The target is PurS, a bacterial subunit of phosphoribosylformylglycinamidine synthase.

Target sequence: MKAYVYVSLKKSVLDPQGKTIHGALNKMGYKGLADVRQGKYFEIQLDGLNHDQAKAEVERAAKEVLTNPVIEEYRYSIEE

Starting antibody Fv, with each chain numbered sequentially: VH: QITLKESGPTLVKPTQTLTLTCTFSGFGIVLDNFLDSWIRQPPGKALEWLASIFLSGVEFYNPSLKSRLTVTKDTSKNQVVLTMTNMDPVDTATYYCARQVGGGIEYWGQGTLVTVSS VL: DIQMTQSPSSLSTSVGDRVTITCRASQDIDTYLAWYQQKPGKAPKLLIYDASRLQSGVASRFSGSGSGTDFTFTISSLQPEDVATYFCQQLDGLPLTFGQGTKLEIK

Computed backbone of the complex, before any changes:
């Protein structure tokens, strides 16, 4: 069982690296790219948990350790 | 083992610029998601957030004080520096640095009392 | 800005009593709320995070509950060393905002 936790800055938070990348892509001639924001993800191997237990542990880890709730947001998925 | 230490002047005259340094020590491998903050407390009053800096270098400021504040970091020295311009007697407070990851601010410096008077 | 309203502002009670302090957020902050203890001349100490989770090394007589806008902090049996100011803080967004504090005394 494997989980993926995707972490990005909240929409209201400026992403300077994303802005720089967006500017560079525009100057290189890429079209239709309205915005660029970067993030990170964590790939978590799960063992010895049922689906409800896995969901609870992943949500707790994401909320308490993997994200800073003040300026970041997360989403996750669990694959069997 | 883990410490945060505020350093800088304890007495400042009105109109002067305050510079405070927070030095972090005892942290091992750290995630890139911690938020370092300057928070002040006037004597007998509530805590007031001043500024924060994310490990990535993104800076955040209290909107009511933004024109007076600058927060920077020096990763080579494990330091975060606050500069506050045009100090006034109402800015007399204990100034804390703090580090937060997750659901609460676990790490606080001891605080430094800064008095602003003639 | 998310305003935190805390009550009561002060409380005087006896050793062994149950203490209850409330905090209300001006908007839904889910469970992104922390409780701190602060003794005179000291930095705040984190007691409760994520509304209800006990920080490592904190006595089990301290607890928290709530979600959304209404939050409660409880000391199940007051001890002499619990004389302090207690306050909440939201961690749902910037600016970081704090309750004004509850000064707890033993009569």
């Amino acid at each position: 069982m494997k989980a993926y936790v995707y972490v990005s800055l909240k929409k209201s938070v400026l992403d300077p690296q994303g802005k720089t990348i967006h500017g560079a892509l525009n100057k290189m001639g890429y079209k239709g790219l309205a915005d660029v924001r970067q993030g990170k993800y964590f790939e978590i191997q799960l063992d010895g948990l049922n689906h409800d237990q896995a969901k609870a542990e992943v949500e707790r880890a994401a909320k308490e350790v993997l994200t800073n709730p003040v300026i970041e947001e997360y989403r996750y998925s669990i694959e069997e | 083992q883990i410490t945060l230490k505020e350093s800088g002047p304890t007495l400042v005259k009105p109109t002067q610029t305050l510079t405070l340094t927070c030095t972090f020590s005892g942290f091992g491998i750290v995630l890139d998601n911690f938020l370092d903050s300057w928070i002040r407390q006037p004597p007998g009053k509530a805590l007031e957030w001043l500024a924060s800096i994310f490990l990535s270098g993104v800076e955040f400021y209290n909107p009511s004080l933004k024109s007076r504040l600058t927060v920077t970091k020096d990763t080579s020295k494990n330091q975060v520096v606050l500069t506050m311009t045009n100090m006034d007697p109402v800015d007399t407070a204990t100034y804390y640095c703090a580090r937060q990851v997750g659901g609460g601010i676990e790490y606080w410096g001891q605080g430094t009392l800064v008095t602003v008077s003639s | 800005d998310i305003q935190m309203t805390q009550s009561p502002s002060s409380l005087s009670t006896s050793v062994g009593d149950r203490v209850t302090i409330t905090c209300r957020a001006s908007q839904d902050i889910d469970t992104y709320l922390a409780w701190y203890q602060q003794k005179p001349g000291k930095a705040p100490k984190l007691l409760i995070y994520d509304a209800s989770r006990l920080q490592s090394g904190v006595a089990s007589r301290f607890s928290g509950s709530g979600s959304g806008t209404d939050f409660t902090f409880t000391i199940s049996s007051l001890q002499p060393e619990d004389v302090a100011t207690y306050f909440c803080q939201q961690l749902d967004g910037l600016p970081l905002t704090f309750g004004q504090g509850t000064k707890l005394e033993i009569k």

All structures and changes in binding described here are computed predictions, not laboratory measurements.

## Mutant 1: light Arg53

Light p.Arg53Lys, in CDR-L2, is predicted to destabilize the complex, so the starting design remains the parent. The charge is conserved, and since neither antibody can be placed reliably on the target, there are no contacts to explain the difference.

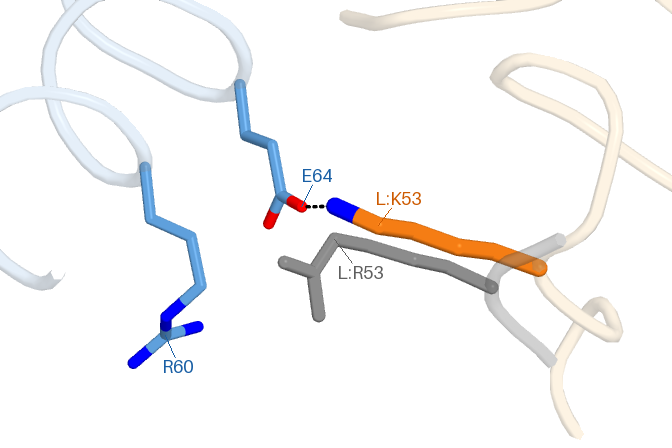
Light p.Arg53Lys with target Arg60 and Glu64; close-ups show the old side chain in gray, the new one in orange and target residues in blue. The close-ups each come from a single predicted structure, whose polar contacts are dashed; the discussion ignores those that don't recur across predictions.

## Mutant 2: heavy Gly102

With heavy p.Gly102Pro, in CDR-H3, the modelled interface improves greatly, and this mutant becomes the parent. The antibody now takes a defined position, with the proline against target Glu64, Val65, Thr67 and Asn68, where a helix runs into a loop. The ring probably supplies a compact nonpolar surface while restraining a backbone that glycine leaves flexible.

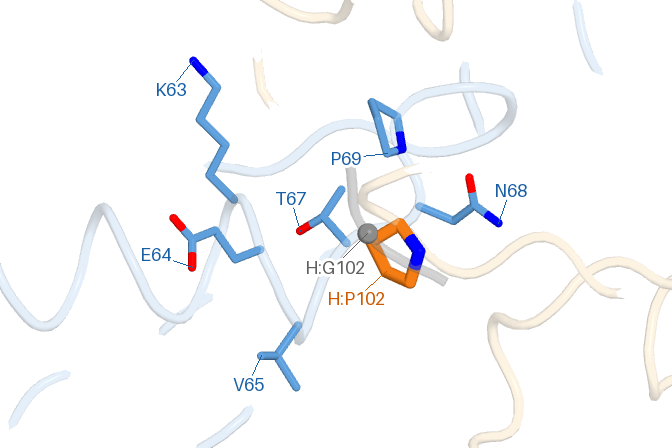
Heavy p.Gly102Pro with target Glu64, Val65, Thr67 and Asn68.

## Mutant 3: light Arg53

Light p.Arg53Asp leaves the modelled interface essentially unchanged and is not kept. The arginine forms a salt bridge with target Glu64 but lies near the positive target Arg60. Aspartate loses the bridge and puts its own charge near Glu64. The arginine's attraction and repulsion may partly cancel, though the contacts do not fully explain this tolerance.

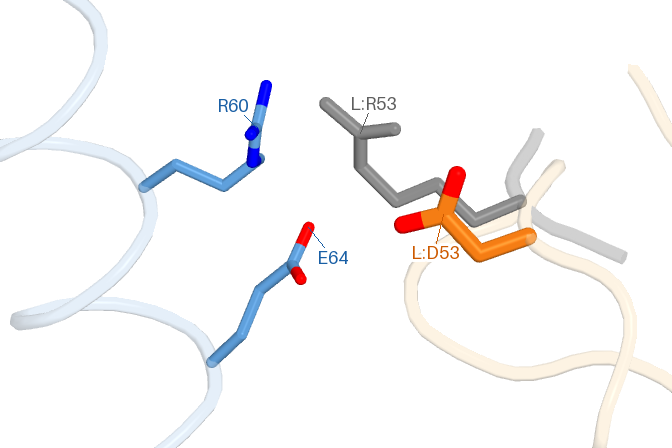
Light p.Arg53Asp with target Arg60 and Glu64.

## Mutant 4: heavy Leu31 and Pro102

Heavy p.Leu31Met + p.Pro102Leu is predicted to destabilize the complex severely, and the parent stands. Heavy Leu31, in CDR-H1, only grazes target Val65, whereas the proline is well engaged. The mutant no longer docks convincingly. I suspect the loss of the proline, but the two mutations cannot be separated here.

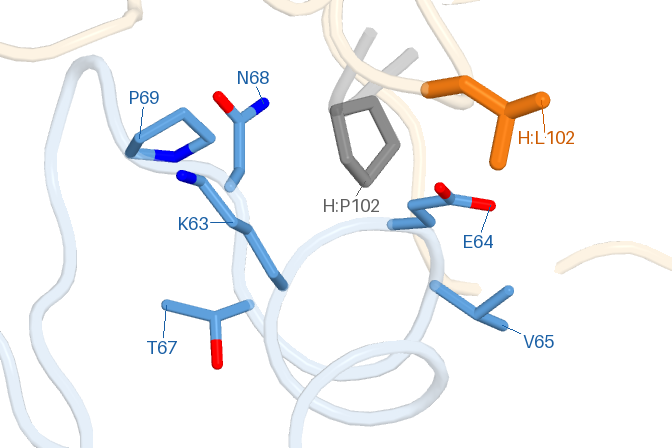
Heavy p.Pro102Leu, laid onto the parent's pose, with target Glu64, Val65, Thr67 and Asn68.

## Mutant 5: heavy Pro102 and light Gln55

With heavy p.Pro102Ala + light p.Gln55Phe, the modelled interface deteriorates sharply, and both are dropped. Alanine still meets target Glu64 and Val65 but not Thr67 or Asn68, and heavy Leu35 loses target Ile71. Light position 55, in CDR-L2, makes no consistent target contact before or after. That again suggests the proline matters, without isolating it.

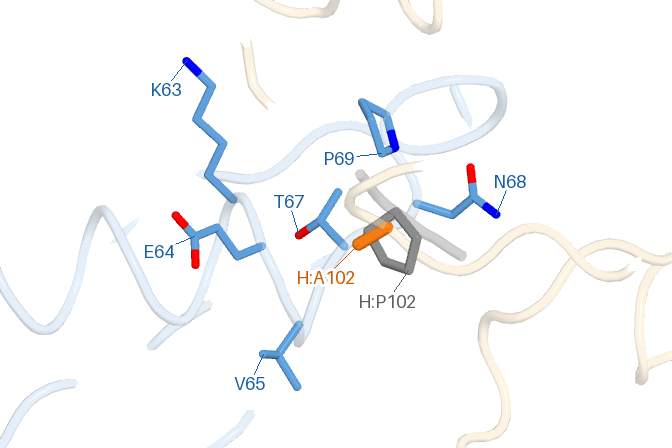
Heavy p.Pro102Ala with target Glu64, Val65, Thr67 and Asn68.

## Mutant 6: light Tyr32

Light p.Tyr32Phe, in CDR-L1, is predicted to be neutral, so the tyrosine stays. Either ring rests against target Lys63 and Pro69, which suggests that the aromatic surface does the work and the hydroxyl is dispensable. Closer contact between heavy Leu31 and target Val65 brings no evident gain.

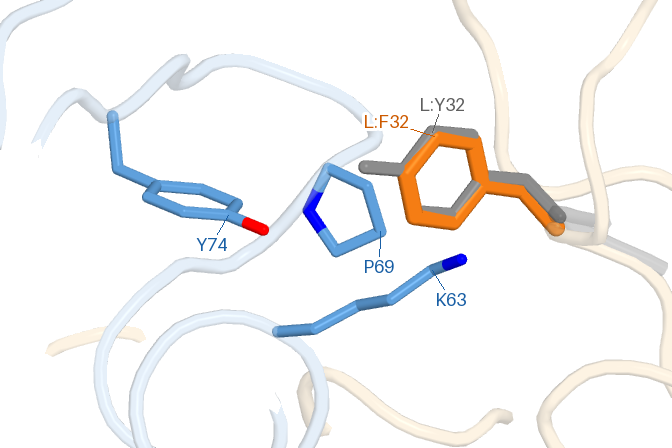
Light p.Tyr32Phe with target Lys63, Pro69 and Tyr74.

## Mutant 7: light Gly93

Light p.Gly93Glu, in CDR-L3, makes little difference to the modelled interface and is set aside. Glycine skims target Lys10, Pro69 and Val70, and glutamate only brushes Lys10 and Val70. The new carboxylate forms no salt bridge with that lysine, and the existing one from light Asp92 is lost. Nearby opposite charges do not necessarily pair.

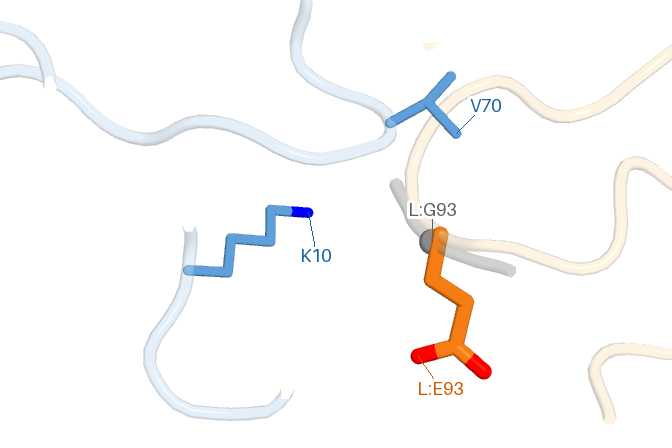
Light p.Gly93Glu with target Lys10 and Val70.

## Mutant 8: heavy Pro102 and light Asp50

Heavy p.Pro102Met + light p.Asp50Tyr is predicted to destabilize the complex, and neither is retained. Methionine makes only glancing contact with target Glu64 and Val65. In CDR-L2, tyrosine gives up the aspartate's salt bridge to target Lys63, instead lying against Glu64 and hydrogen bonding to its backbone.

Further away, heavy Phe54 gains target Leu9 and Glu72, while light Leu91 loses its backbone hydrogen bond to target Val70 and light Asp92 its bridge to target Lys10. The losses apparently outweigh the gains, though each mutation's share is unknown.

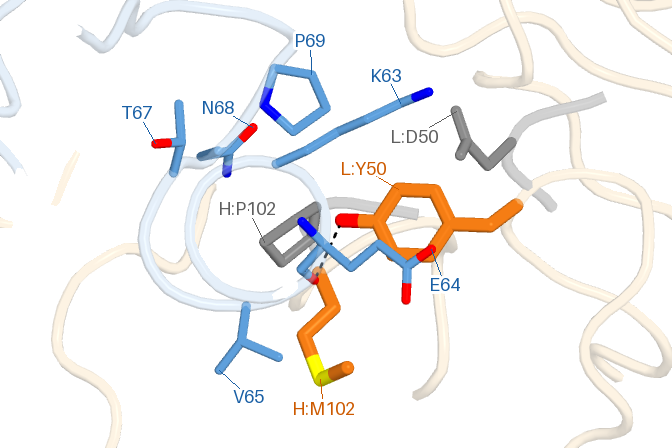
Heavy p.Pro102Met + light p.Asp50Tyr with target Lys63, Glu64, Val65 and Asn68.

## Mutant 9: light Gly93

After light p.Gly93Phe the modelled interface is much the same, and the parent keeps its glycine. The ring leans on target Lys10, while the faint contacts with Pro69 and Val70 disappear. With glutamate also tolerated, this position looks peripheral.

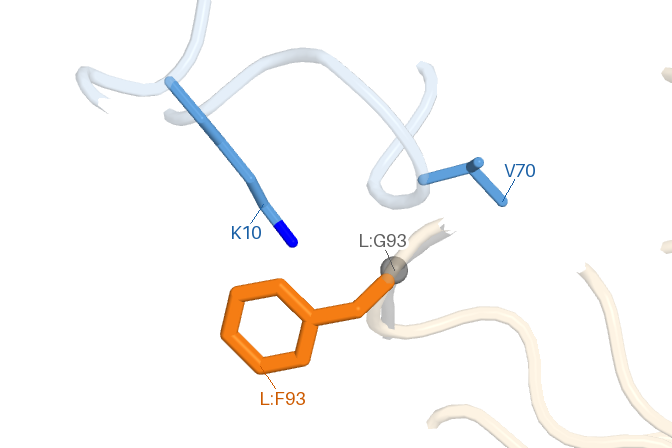
Light p.Gly93Phe with target Lys10 and Val70.

## Mutant 10: heavy Val58

Heavy p.Val58Met, in CDR-H2, is predicted to stabilize the complex and joins heavy Pro102 in the new parent. Valine reaches only target Pro16, whereas methionine keeps that contact and extends to target Leu9. A longer, flexible side chain plausibly covers this hydrophobic patch more fully.

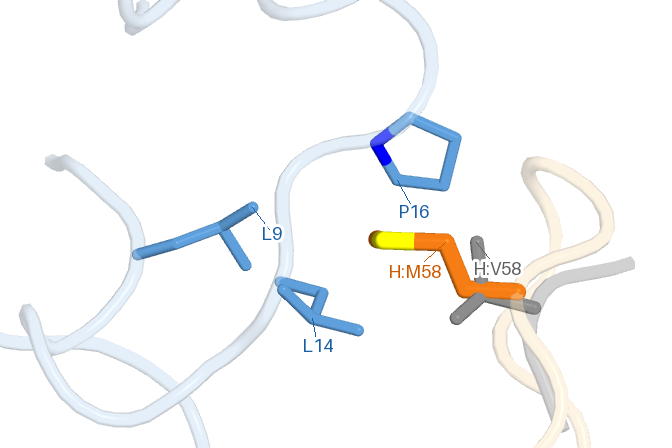
Heavy p.Val58Met with target Leu9, Leu14 and Pro16.

## Mutant 11: heavy Gln100

With heavy p.Gln100Met, in CDR-H3, the modelled interface deteriorates, so glutamine stays. Its amide hydrogen bonds to target Asn68, and methionine trades that bond for nonpolar contact with target Val70. Giving the asparagine a polar partner seems to be worth more than the extra packing.

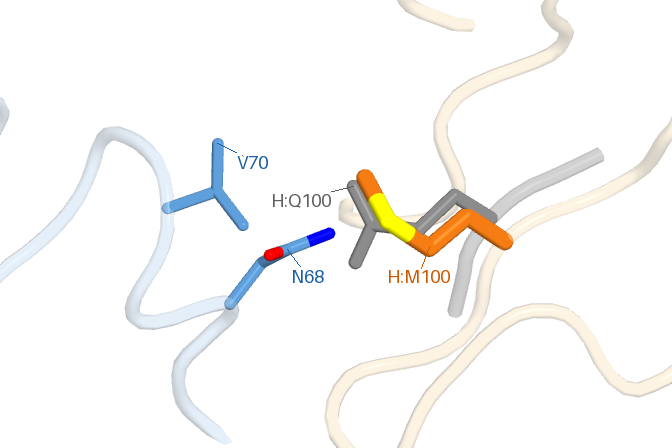
Heavy p.Gln100Met with target Asn68 and Val70.

## Mutant 12: heavy Leu31

Heavy p.Leu31Ile is predicted neither to stabilize nor to destabilize the complex, and is not carried forward. In this parent the leucine sits against target Val65, which isoleucine scarcely reaches. Heavy Asp32 also loses its salt bridge to target Lys40, so neither contact appears decisive.

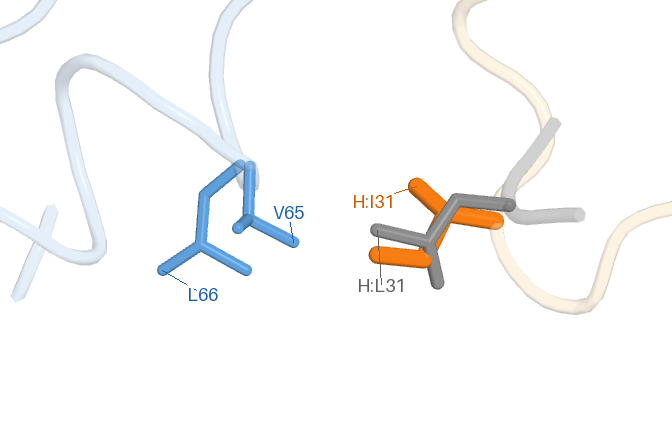
Heavy p.Leu31Ile with target Val65 and Leu66.

## Mutant 13: heavy Phe60

Heavy p.Phe60Arg, in CDR-H2, is predicted to destabilize the complex strongly and is discarded. Phenylalanine covers target Val13 and Ile71, while arginine merely grazes Val13 and Leu14. Heavy Met58 also loses target Leu9 and light Leu94 loses target Ile71, although heavy Gln100 gains target Val70. A charged group probably suits this nonpolar surface poorly and unsettles the packing around it.

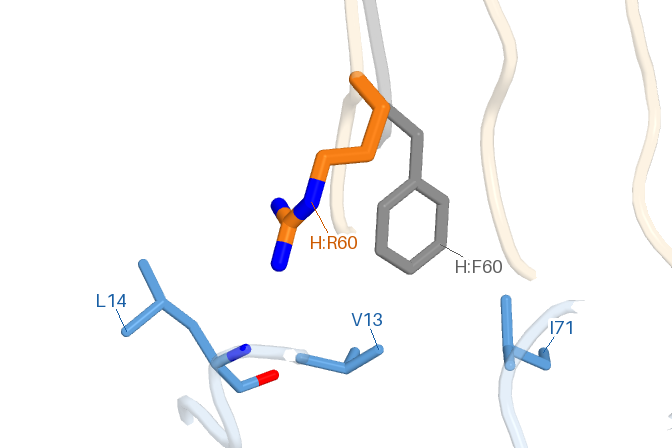
Heavy p.Phe60Arg with target Val13, Leu14 and Ile71.

## Mutant 14: heavy Leu35 and light Asp92

With heavy p.Leu35Tyr + light p.Asp92Tyr, the modelled interface deteriorates drastically, leaving the parent in place. Heavy Leu35, in CDR-H1, normally contacts target Val70 and Ile71, and light Asp92, in CDR-L3, holds target Lys10 through a salt bridge and a backbone hydrogen bond. The mutant's placement is too uncertain to read. Crowding by the heavy-chain tyrosine, loss of the light-chain charge, or both could be responsible.

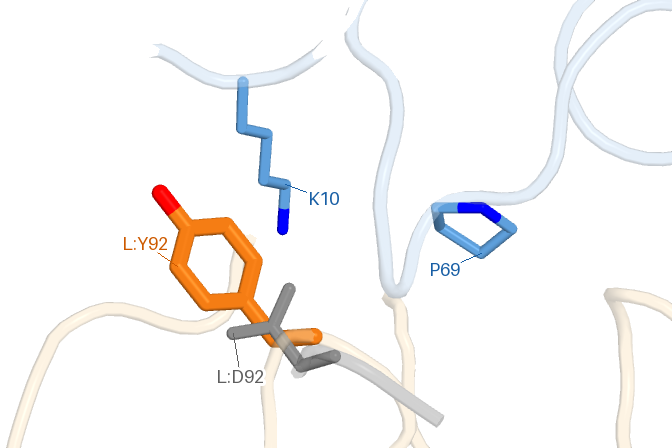
Light p.Asp92Tyr with target Lys10 and Pro69.

## Mutant 15: heavy Phe54 and Gly103

Heavy p.Phe54Leu + p.Gly103Arg improves the modelled interface, and both pass into the parent. In CDR-H2, leucine preserves the phenylalanine's contact with target Ile71. In CDR-H3, where the glycine has no lasting contact, arginine lies along target Glu64 and forms a salt bridge with it.

Heavy Asn33 also gains packing against target Asn68, while light Asp30 loses a bridge to target Lys63. The new charge pair is a tempting explanation, but neither mutation is tested alone.

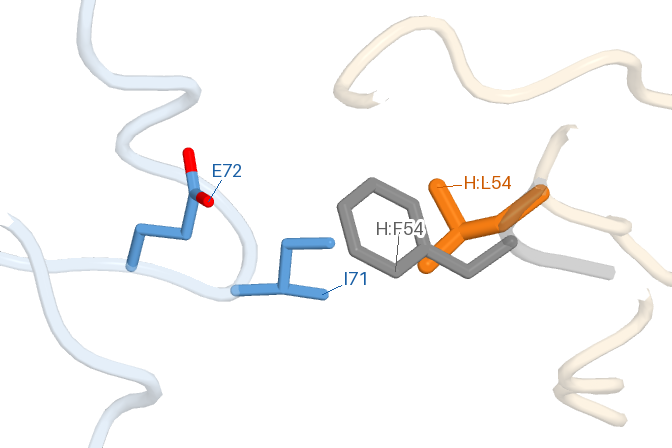
Heavy p.Phe54Leu with target Ile71 and Glu72.

## Mutant 16: heavy Pro102

Heavy p.Pro102Tyr is predicted to destabilize the complex greatly, so the proline remains. Of the proline's partners, tyrosine keeps only target Val65. Light Tyr49 and Asp50 also lose their packing against target Glu64 and Lys63, respectively. Smaller and larger residues alike fare worse here, some in double mutants, which suggests that proline's shape and backbone restraint count for more than bulk.

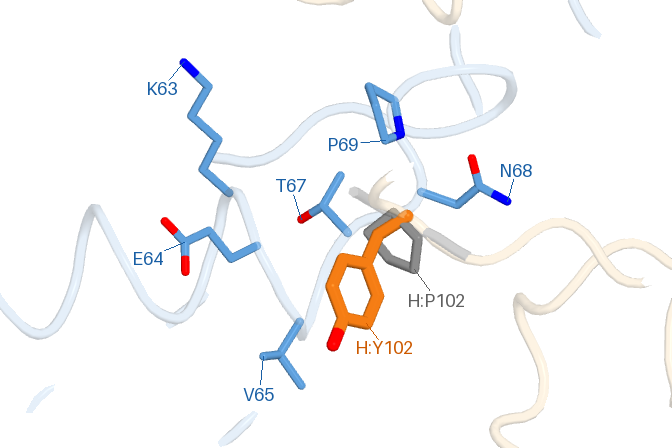
Heavy p.Pro102Tyr with target Glu64, Val65, Thr67 and Asn68.

## What PurS asks of a binder

The best design is mutant 15, which carries heavy p.Phe54Leu + p.Val58Met + p.Gly102Pro + p.Gly103Arg. Its interface is confidently modelled and greatly improved over the start.

Final sequence: VH: QITLKESGPTLVKPTQTLTLTCTFSGFGIVLDNFLDSWIRQPPGKALEWLASILLSGMEFYNPSLKSRLTVTKDTSKNQVVLTMTNMDPVDTATYYCARQVPRGIEYWGQGTLVTVSS VL: DIQMTQSPSSLSTSVGDRVTITCRASQDIDTYLAWYQQKPGKAPKLLIYDASRLQSGVASRFSGSGSGTDFTFTISSLQPEDVATYFCQQLDGLPLTFGQGTKLEIK

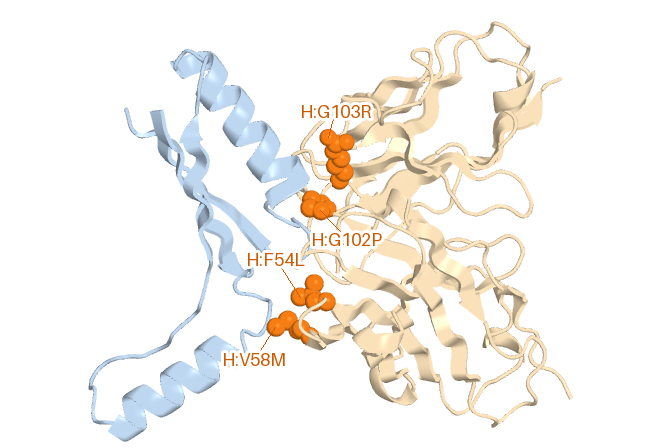
The final complex, with the target pale blue, the antibody pale orange and side chains that differ from the start as orange spheres.

The predictions favor, above all, proline at heavy 102, against the target's helix-to-loop junction from Glu64 to Asn68. Beside it they favor amides that hydrogen bond: heavy Gln100 to target Asn68, and heavy Asn33, never varied, to the backbone of target Val65 and Leu66.

The target's hydrophobic surface calls for nonpolar partners. Leucines at heavy 35 and 54 and light 91, 94 and 96 surround target Val70 and Ile71. Heavy Phe60 spans target Val13 and Ile71, and heavy Met58 covers target Pro16, although its Leu9 contact is absent from the final model. Either tyrosine or phenylalanine serves at light 32.

The favored design also pairs heavy Arg103 with target Glu64 and light Asp50 with target Lys63. Salt bridges from light 53, light 92 and heavy 32 can each be lost at little predicted cost, and light 93 is permissive. The predictions argue against replacing the proline, putting a positive charge at heavy 60, trading the heavy Gln100 hydrogen bond for packing, or introducing tyrosines together at heavy 35 and light 92.